Client: The target is UPF0125 protein GT360_06460 from Vibrio astriarenae.

Target sequence: MRASVIYANQKDQLWLDVDVTSPATLLTAITASNIVRLFPEIDLETQKVGVFGKIKPLDSELVEGDRVEIYRPITFEDTELS

Starting antibody Fv: VH: QVQLVQSGAEVKKPGASVKVSCKASGYTFTSHDIHWVRQAPGQGLEYMGWIITSSGTANYAQKFQGRVTMTRDTSISTVYMEVRRLRSDDTAVYYCATGPNQDGVWGQGTLVTVSS VL: DIVMTQSPSSLSASVGDRVTITCRASQNIFFFLHWYQHEPGKAPKLLIYAASFLGGGVTSRFSGSGSGTDFTLTISTLQPEDFATYYCLQDLQRIPTFGGGTKVDIK

This is the structural model for those sequences.
Amino acid sequence: MRASVIYANQKDQLWLDVDVTSPATLLTAITASNIVRLFPEIDLETQKVGVFGKIKPLDSELVEGDRVEIYRPITFEDTELS
Amino acid sequence: QVQLVQSGAEVKKPGASVKVSCKASGYTFTSHDIHWVRQAPGQGLEYMGWIITSSGTANYAQKFQGRVTMTRDTSISTVYMEVRRLRSDDTAVYYCATGPNQDGVWGQGTLVTVSS
Amino acid sequence: DIVMTQSPSSLSASVGDRVTITCRASQNIFFFLHWYQHEPGKAPKLLIYAASFLGGGVTSRFSGSGSGTDFTLTISTLQPEDFATYYCLQDLQRIPTFGGGTKVDIK
């Protein structure tokens, strides 16, 4: 099953292709990509993830061709300003 | 190294169908999805849809749902895009492309002219 | 559907000018915004992907900025080969959408 995983910070981004065995979850794709090792600031306990702009739980089913997106976390400054 | 080569120009009458081919080379065919975009004379770029080359699953923009079919043949590294029930406003240059994360490479374009 | 609005629709400029083109999304698209250059008679060319990253082989005269809803393409020193139409594309949704284009003409 082919999917991809994307993360960007202010300086760099990676858009990584993965191939995982069905059945799989969004977490399966993220783990297979190794993207957390490449961007150690990623904290999947606090950051939202999604597929084509729709926020989903990490245990959601992965579908062929999904792009799994890891969104940047809300900062304290963002929280106070909103 | 990624290259997409499209079939030649076509002239069709209204009501006919057209099938444009897009042959990929320079990479593993099933590792890149193929997108289709057209440009009518004097108009901007219009997104049509994309196909997952590994599974053959296609996604169509709403305007084209029901008239457009995208398929692939993995044995010859080729994607096909068919437009049925052609109208004069389907006259356009049709492009295939890889995604921005896959080098963002475009085919040379295929002019399809629909005239009576 | 996410509507992409480009401004201006056209402009005239001279070689050496700094050119700025904007693209506004009808809703938050994060960084899922790409810029393409299209010369008549040629295939489109990827310039900028993910709002700010240069496409392969693209000259550093091009730069992209923005996130969320407001995005900018900048050409720092316009060259003769830059006279073309420029399109933004959002691909946050499963079906991407283009902006209406910005034609850059020689003055």

Consultant: Every structure and binding outcome here comes from prediction, and none from measurement.

Client: Numbering each chain sequentially, the first design changes VH Trp50 to Val. The tryptophan rests against the target's Phe52. True or false: this would favor binding.

Consultant: False; predicted binding is about the same. Valine makes no lasting contact, while VH Ile52 picks up the target's Gly65. The aromatic pairing seems dispensable here.

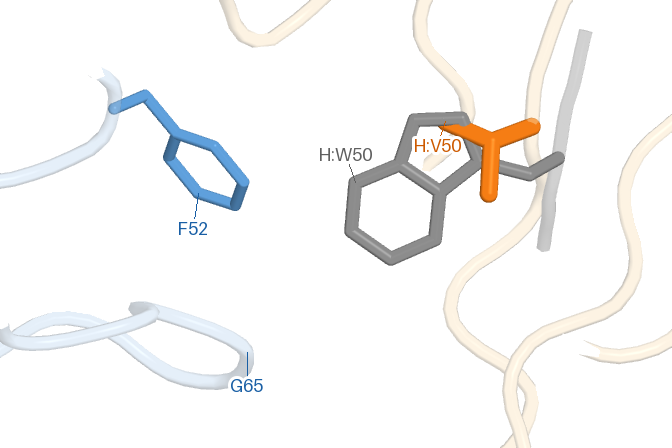
VH Trp50 to Val near target Phe52 and Gly65, with the old side chain gray, the new one orange and target residues blue. Here and below, any dashes link polar atoms that lie close in one sampled model; some don't hold up in repeat predictions, and the text doesn't count them.

Client: Next come VH Asn101 to Met, VL Phe31 to Leu, VL Phe32 to Glu and VL Phe53 to Tyr. On the target, the old residues touch, respectively, Trp15; Ile6 and Ala8; Ile6, Arg67 and Glu69; and Asp12 and Gln13. Which direction does binding move?

Consultant: Far downward in the prediction, with no reliable docking arrangement. A glutamate beside the target's hydrophobic Ile6 and acidic Glu69 is a plausible culprit, but the four changes cannot be separated.

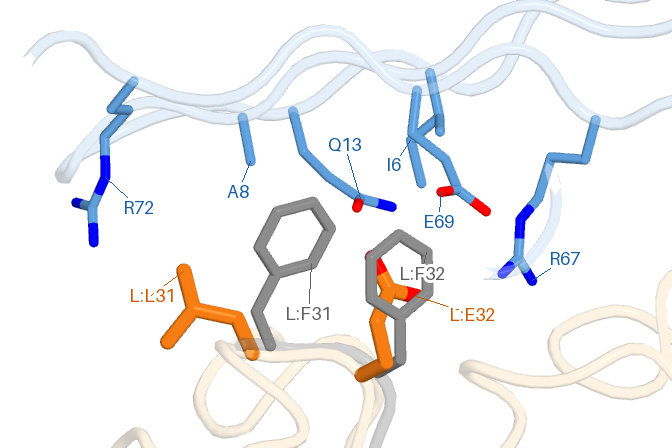
VL Phe32 to Glu and Phe31 to Leu, laid onto the earlier design's pose, near target Ile6, Ala8, Arg67 and Glu69.

Client: VH Ser54 hydrogen-bonds to the target's Glu64. Would the binder bind better or worse after VH Ser54 to Val?

Consultant: Neither, it is expected to be similar. Valine has no hydroxyl to offer and leans on the target's Arg2 instead. VH Thr30 loses its backbone bond to that arginine, and VH Pro100 leaves the target's Trp15. The new packing may offset the losses.

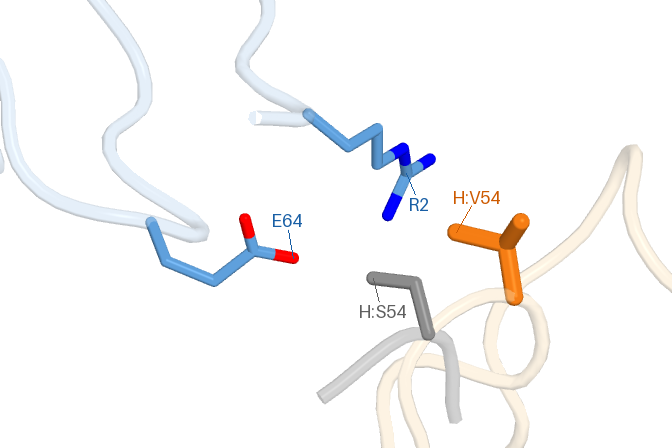
VH Ser54 to Val with target Arg2 and Glu64.

Client: VH Asp33 forms a salt bridge with the target's Arg2. True or false: VH Asp33 to Ala would favor binding.

Consultant: False; computed binding hardly moves, although alanine keeps no regular contact. The bridge may only just repay the cost of stripping water from its charges.

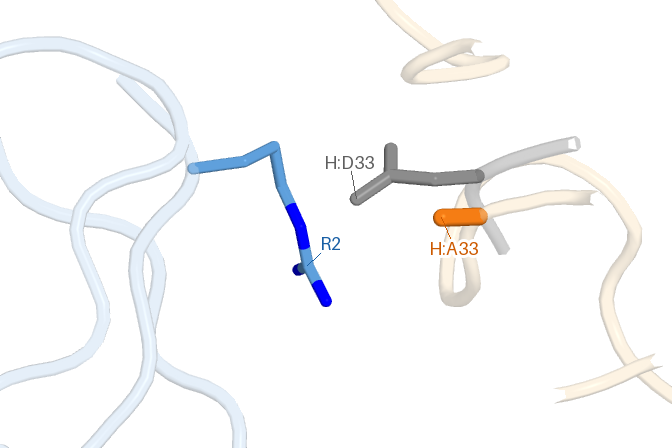
VH Asp33 to Ala with target Arg2.

Client: VL Ala50 only grazes the target's Gln13. Which direction does binding move with VL Ala50 to Val?

Consultant: Sharply upward, by prediction, and this design becomes the reference. Valine packs against the target's Gln13 and Trp15, and VH Ile52 gains target Gly65. Two extra methyl groups probably fill a gap beside the tryptophan ring, burying hydrophobic surface.

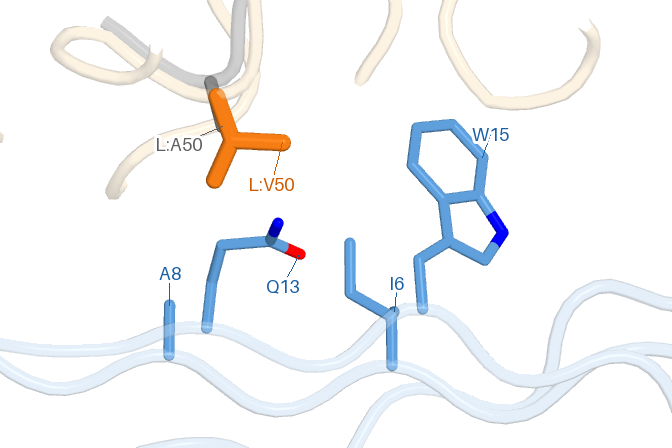
VL Ala50 to Val among target Ile6, Ala8, Gln13 and Trp15.

Client: VL Phe30 lies against the target's Tyr71. Better or worse after VL Phe30 to Ile?

Consultant: Better, the prediction says, so the reference now carries both changes. Isoleucine keeps that contact. VH Ser31 gains a backbone bond to target Arg2, the bond to target Glu64 passes from VH Ser54 to VH Ser55, and VH Trp50 leaves target Phe52 for Gly65, which VH Ile52 releases. Perhaps the smaller side chain lets the whole Fv settle differently.

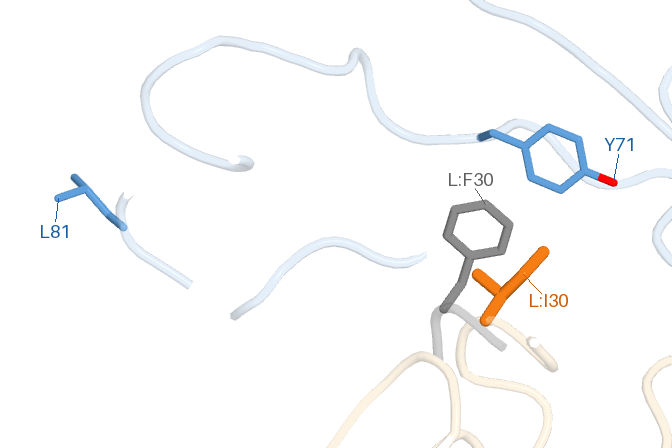
VL Phe30 to Ile with target Tyr71 and Leu81.

Client: Now four in VH: His32 to Gln, Ile52 to Val, Ser55 to Gly and Asn101 to His. The first brushes target Arg2, the second packs on target Arg2 and Glu64, and the third bonds to that glutamate. The fourth touches target Trp15 and bonds to target Asp17. True or false: together they would favor binding.

Consultant: True, as modelled, and all four enter the reference. VH Gln32 has no stable contact, and VH His101 keeps both of the asparagine's partners. VH Val52 packs on target Glu64, while the backbones of VH Gly55 and VH Thr57 bond to it. VH Trp50 regains target Phe52, and VH Ser54 meets target Arg2. Smaller side chains may let the loop close around the carboxylate, though no single change can take the credit.

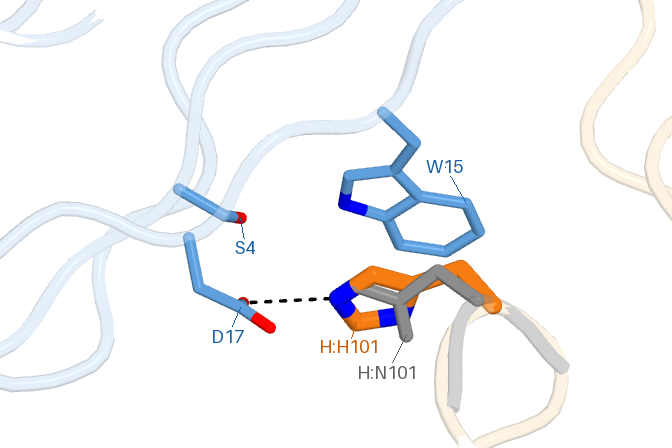
VH Asn101 to His with target Ser4, Trp15 and Asp17.

Client: VL Phe32 spans the target's Ile6, Arg67 and Glu69. Which direction does binding move with VL Phe32 to Leu?

Consultant: Nowhere; the prediction stays about flat, and the reference stands. Leucine holds only the arginine, so a smaller hydrophobic group apparently suffices.

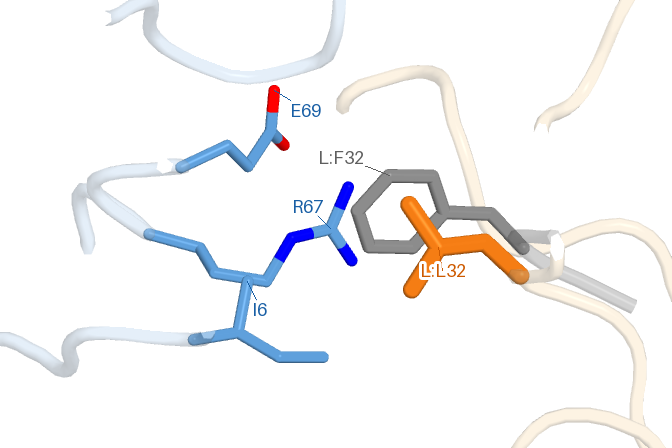
VL Phe32 to Leu with target Ile6, Arg67 and Glu69.

Client: In the reference, VL Arg94 packs on target Phe52 and forms a salt bridge with target Asp66. Better or worse after VL Arg94 to Trp?

Consultant: Worse, according to the prediction. Tryptophan keeps the packing but loses the bridge. Arginine probably suits this spot because it serves both a ring and a carboxylate.

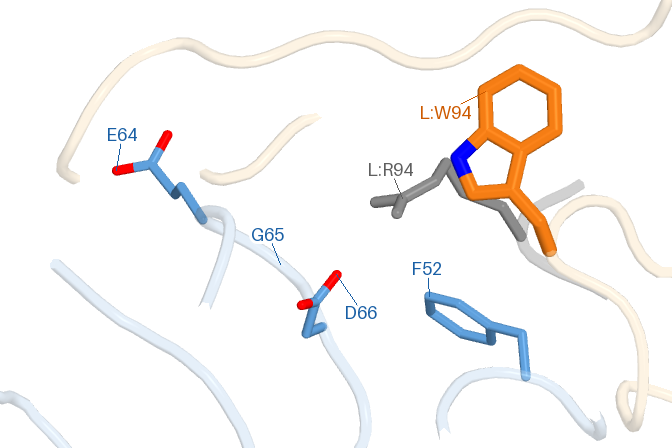
VL Arg94 to Trp with target Phe52 and Asp66.

Client: VL Asp91 holds target Arg67 through a backbone hydrogen bond and a salt bridge. True or false: VL Asp91 to Glu would favor binding.

Consultant: False; expected binding is essentially unchanged. The backbone bond survives, while the bridge goes, as does the contact of VH Pro100 with target Trp15. This bridge seems to add little.

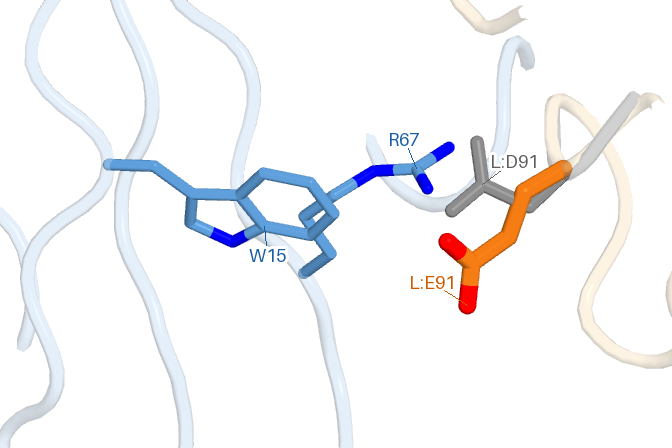
VL Asp91 to Glu with target Trp15 and Arg67.

Client: Next are VH Gly55 to Ser, VL Ile30 to Phe, VL Phe53 to Tyr and VL Gln93 to Ser. On the target, the glycine bonds to Glu64, the isoleucine touches Tyr71, the phenylalanine covers Asp12 and Gln13, and the glutamine skims Phe52. Which direction does binding move?

Consultant: Downward, as computed. VL Tyr53 adds a bond to the backbone of target Lys11, VH Ser55 bonds to target Glu64, and VL Ser93 stays marginal. But VL Phe30 makes no steady contact, and the backbone bonds of VH Thr30 and VH Thr57 disappear. Undoing the helpful isoleucine plausibly contributes.

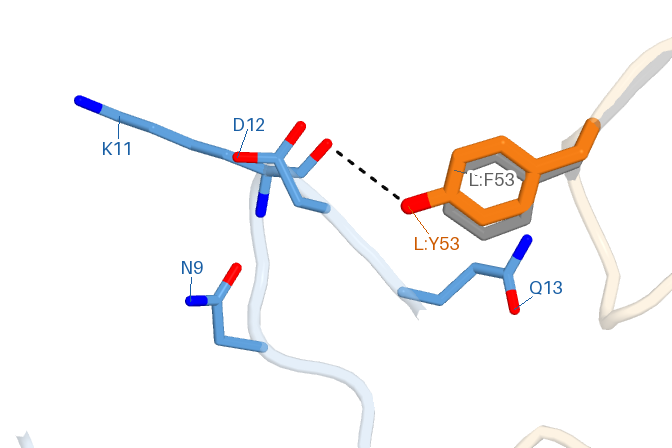
VL Phe53 to Tyr with target Lys11, Asp12 and Gln13.

Client: Consider VH Gly55 to Asn, VH Gln102 to Pro, VL Ile30 to Leu and VL Arg94 to Leu. On the target, the old residues engage, respectively, Glu64; Asp17 by a hydrogen bond; Tyr71; and Phe52 and Asp66. Better or worse?

Consultant: Much worse, in the prediction. Both leucines keep their packing, but the bridge to target Asp66 is gone. VH Asn55 merely touches target Glu64, and VH Pro102 loses target Asp17. New contacts, including a bridge from VH Asp33 to target Arg2, do not compensate. Losing bonds to three acidic residues may explain the drop.

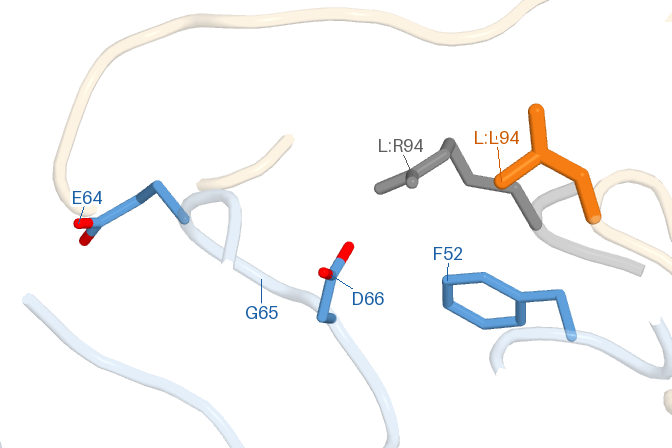
VL Arg94 to Leu with target Phe52 and Asp66.

Client: Then VH Thr57 to Phe, VH Pro100 to Leu, VL Asp91 to Leu and VL Arg94 to Phe. Their present target partners are Glu64; Trp15; Arg67; and Phe52 and Asp66. True or false: these would favor binding.

Consultant: False; they are predicted to disfavor it heavily, and no trustworthy complex emerges. Three polar side chains facing target charges turn hydrophobic, which could leave those charges unpartnered, though the blame cannot be divided.

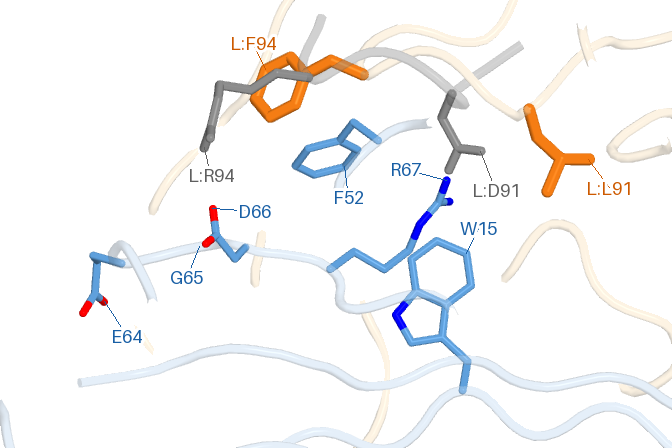
VL Arg94 to Phe and Asp91 to Leu with target Phe52, Asp66 and Arg67.

Client: VH Gly56 scarcely reaches target Glu64. Which direction does binding move with VH Gly56 to Asn?

Consultant: It stays roughly level in the prediction. Asparagine is just as peripheral, and VH Gly55 loses its backbone bond to the glutamate, suggesting that this one bond is expendable.

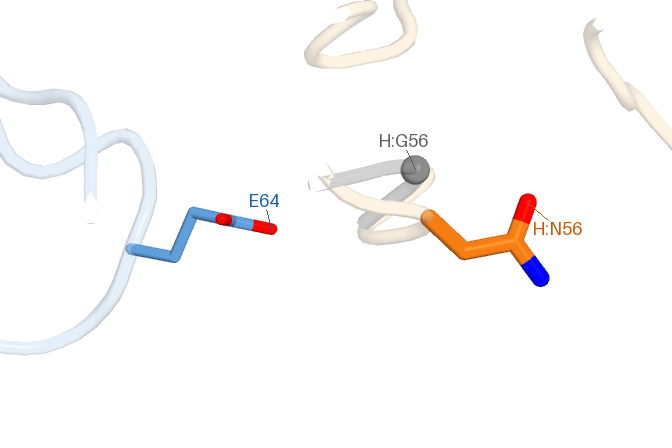
VH Gly56 to Asn with target Glu64.

Client: VH Ser31 bonds to target Arg2 through its backbone. Better or worse after VH Ser31 to Gly?

Consultant: Neither; modelled binding is similar. Glycine makes the same bond, which evidently needs no side chain.

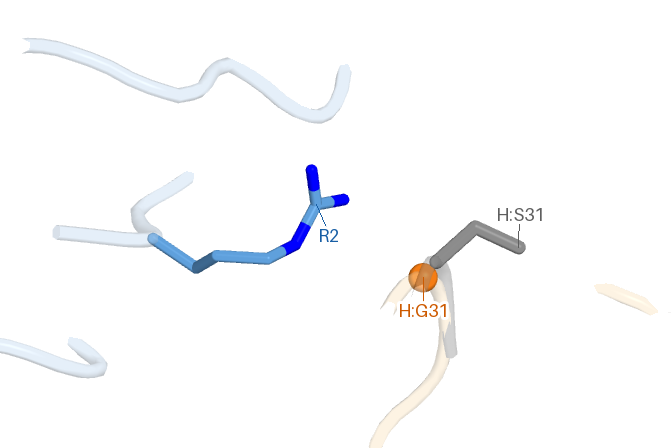
VH Ser31 to Gly with target Arg2.

Client: Take VH Ser31 to Tyr, VH Gly55 to Leu, VL Ile30 to Phe and VL Phe53 to Tyr. On the target, these positions meet Arg2; Glu64; Tyr71; and Asp12 and Gln13. True or false: this set would favor binding.

Consultant: False; predicted binding falls steeply. Both new VH residues keep their backbone bonds and add packing, and VL Tyr53 bonds to the backbone of target Gln13. However, VL Phe30 again lacks a steady partner, VH Thr30 loses its bond to target Arg2, and VL Tyr49 loses its bond to target Gln13. The added bulk may unseat the Fv, but the contacts don't clearly explain so large a fall.

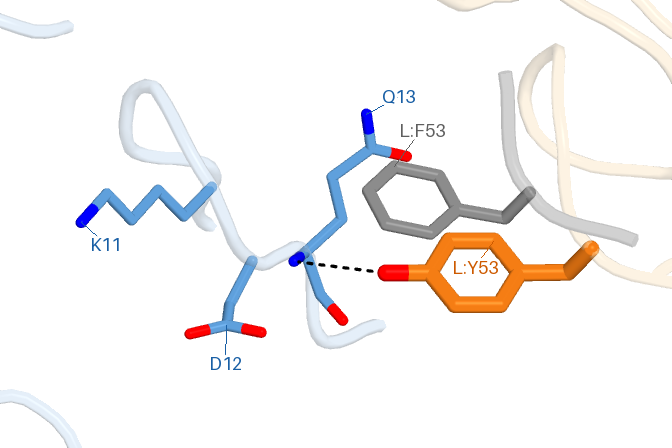
VL Phe53 to Tyr with target Lys11, Asp12 and Gln13.

Client: Which design comes out best overall?

Consultant: The one combining VL Ala50 to Val and Phe30 to Ile with VH His32 to Gln, Ile52 to Val, Ser55 to Gly and Asn101 to His. It is predicted to bind far better than the start, with a confidently modelled interface.

Final sequence: VH: QVQLVQSGAEVKKPGASVKVSCKASGYTFTSQDIHWVRQAPGQGLEYMGWIVTSGGTANYAQKFQGRVTMTRDTSISTVYMEVRRLRSDDTAVYYCATGPHQDGVWGQGTLVTVSS VL: DIVMTQSPSSLSASVGDRVTITCRASQNIIFFLHWYQHEPGKAPKLLIYVASFLGGGVTSRFSGSGSGTDFTLTISTLQPEDFATYYCLQDLQRIPTFGGGTKVDIK

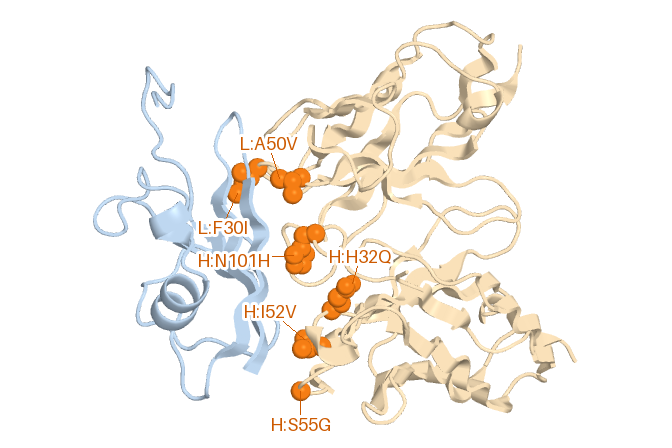
The final complex, with the target pale blue, the binder pale orange and side chains that differ from the start as orange spheres.

Client: So what does this target want from a binder?

Consultant: The predictions favor compact hydrophobic side chains at two places: valine at VL 50 against target Trp15, and isoleucine at VL 30 against target Tyr71. They also favor arginine at VL 94, reaching target Phe52 and Asp66. At VL 32, beside target Arg67, phenylalanine and leucine both serve.

Around target Glu64, the favored design has small residues and hydrogen-bond donors, namely VH Val52, Gly55 and Thr57, while VH His101 and Gln102 bond to target Asp17. The support for these comes only from grouped changes. Backbone bonds hold target Arg2 and Arg67, and the salt bridges to those arginines appear optional.

The predictions argue against returning to phenylalanine at VL 30 or giving up the charge at VL 94. More tentatively, they discourage an acid at VL 32, bulk at VH 55, and hydrophobic replacements for the polar side chains that partner the target's acidic residues.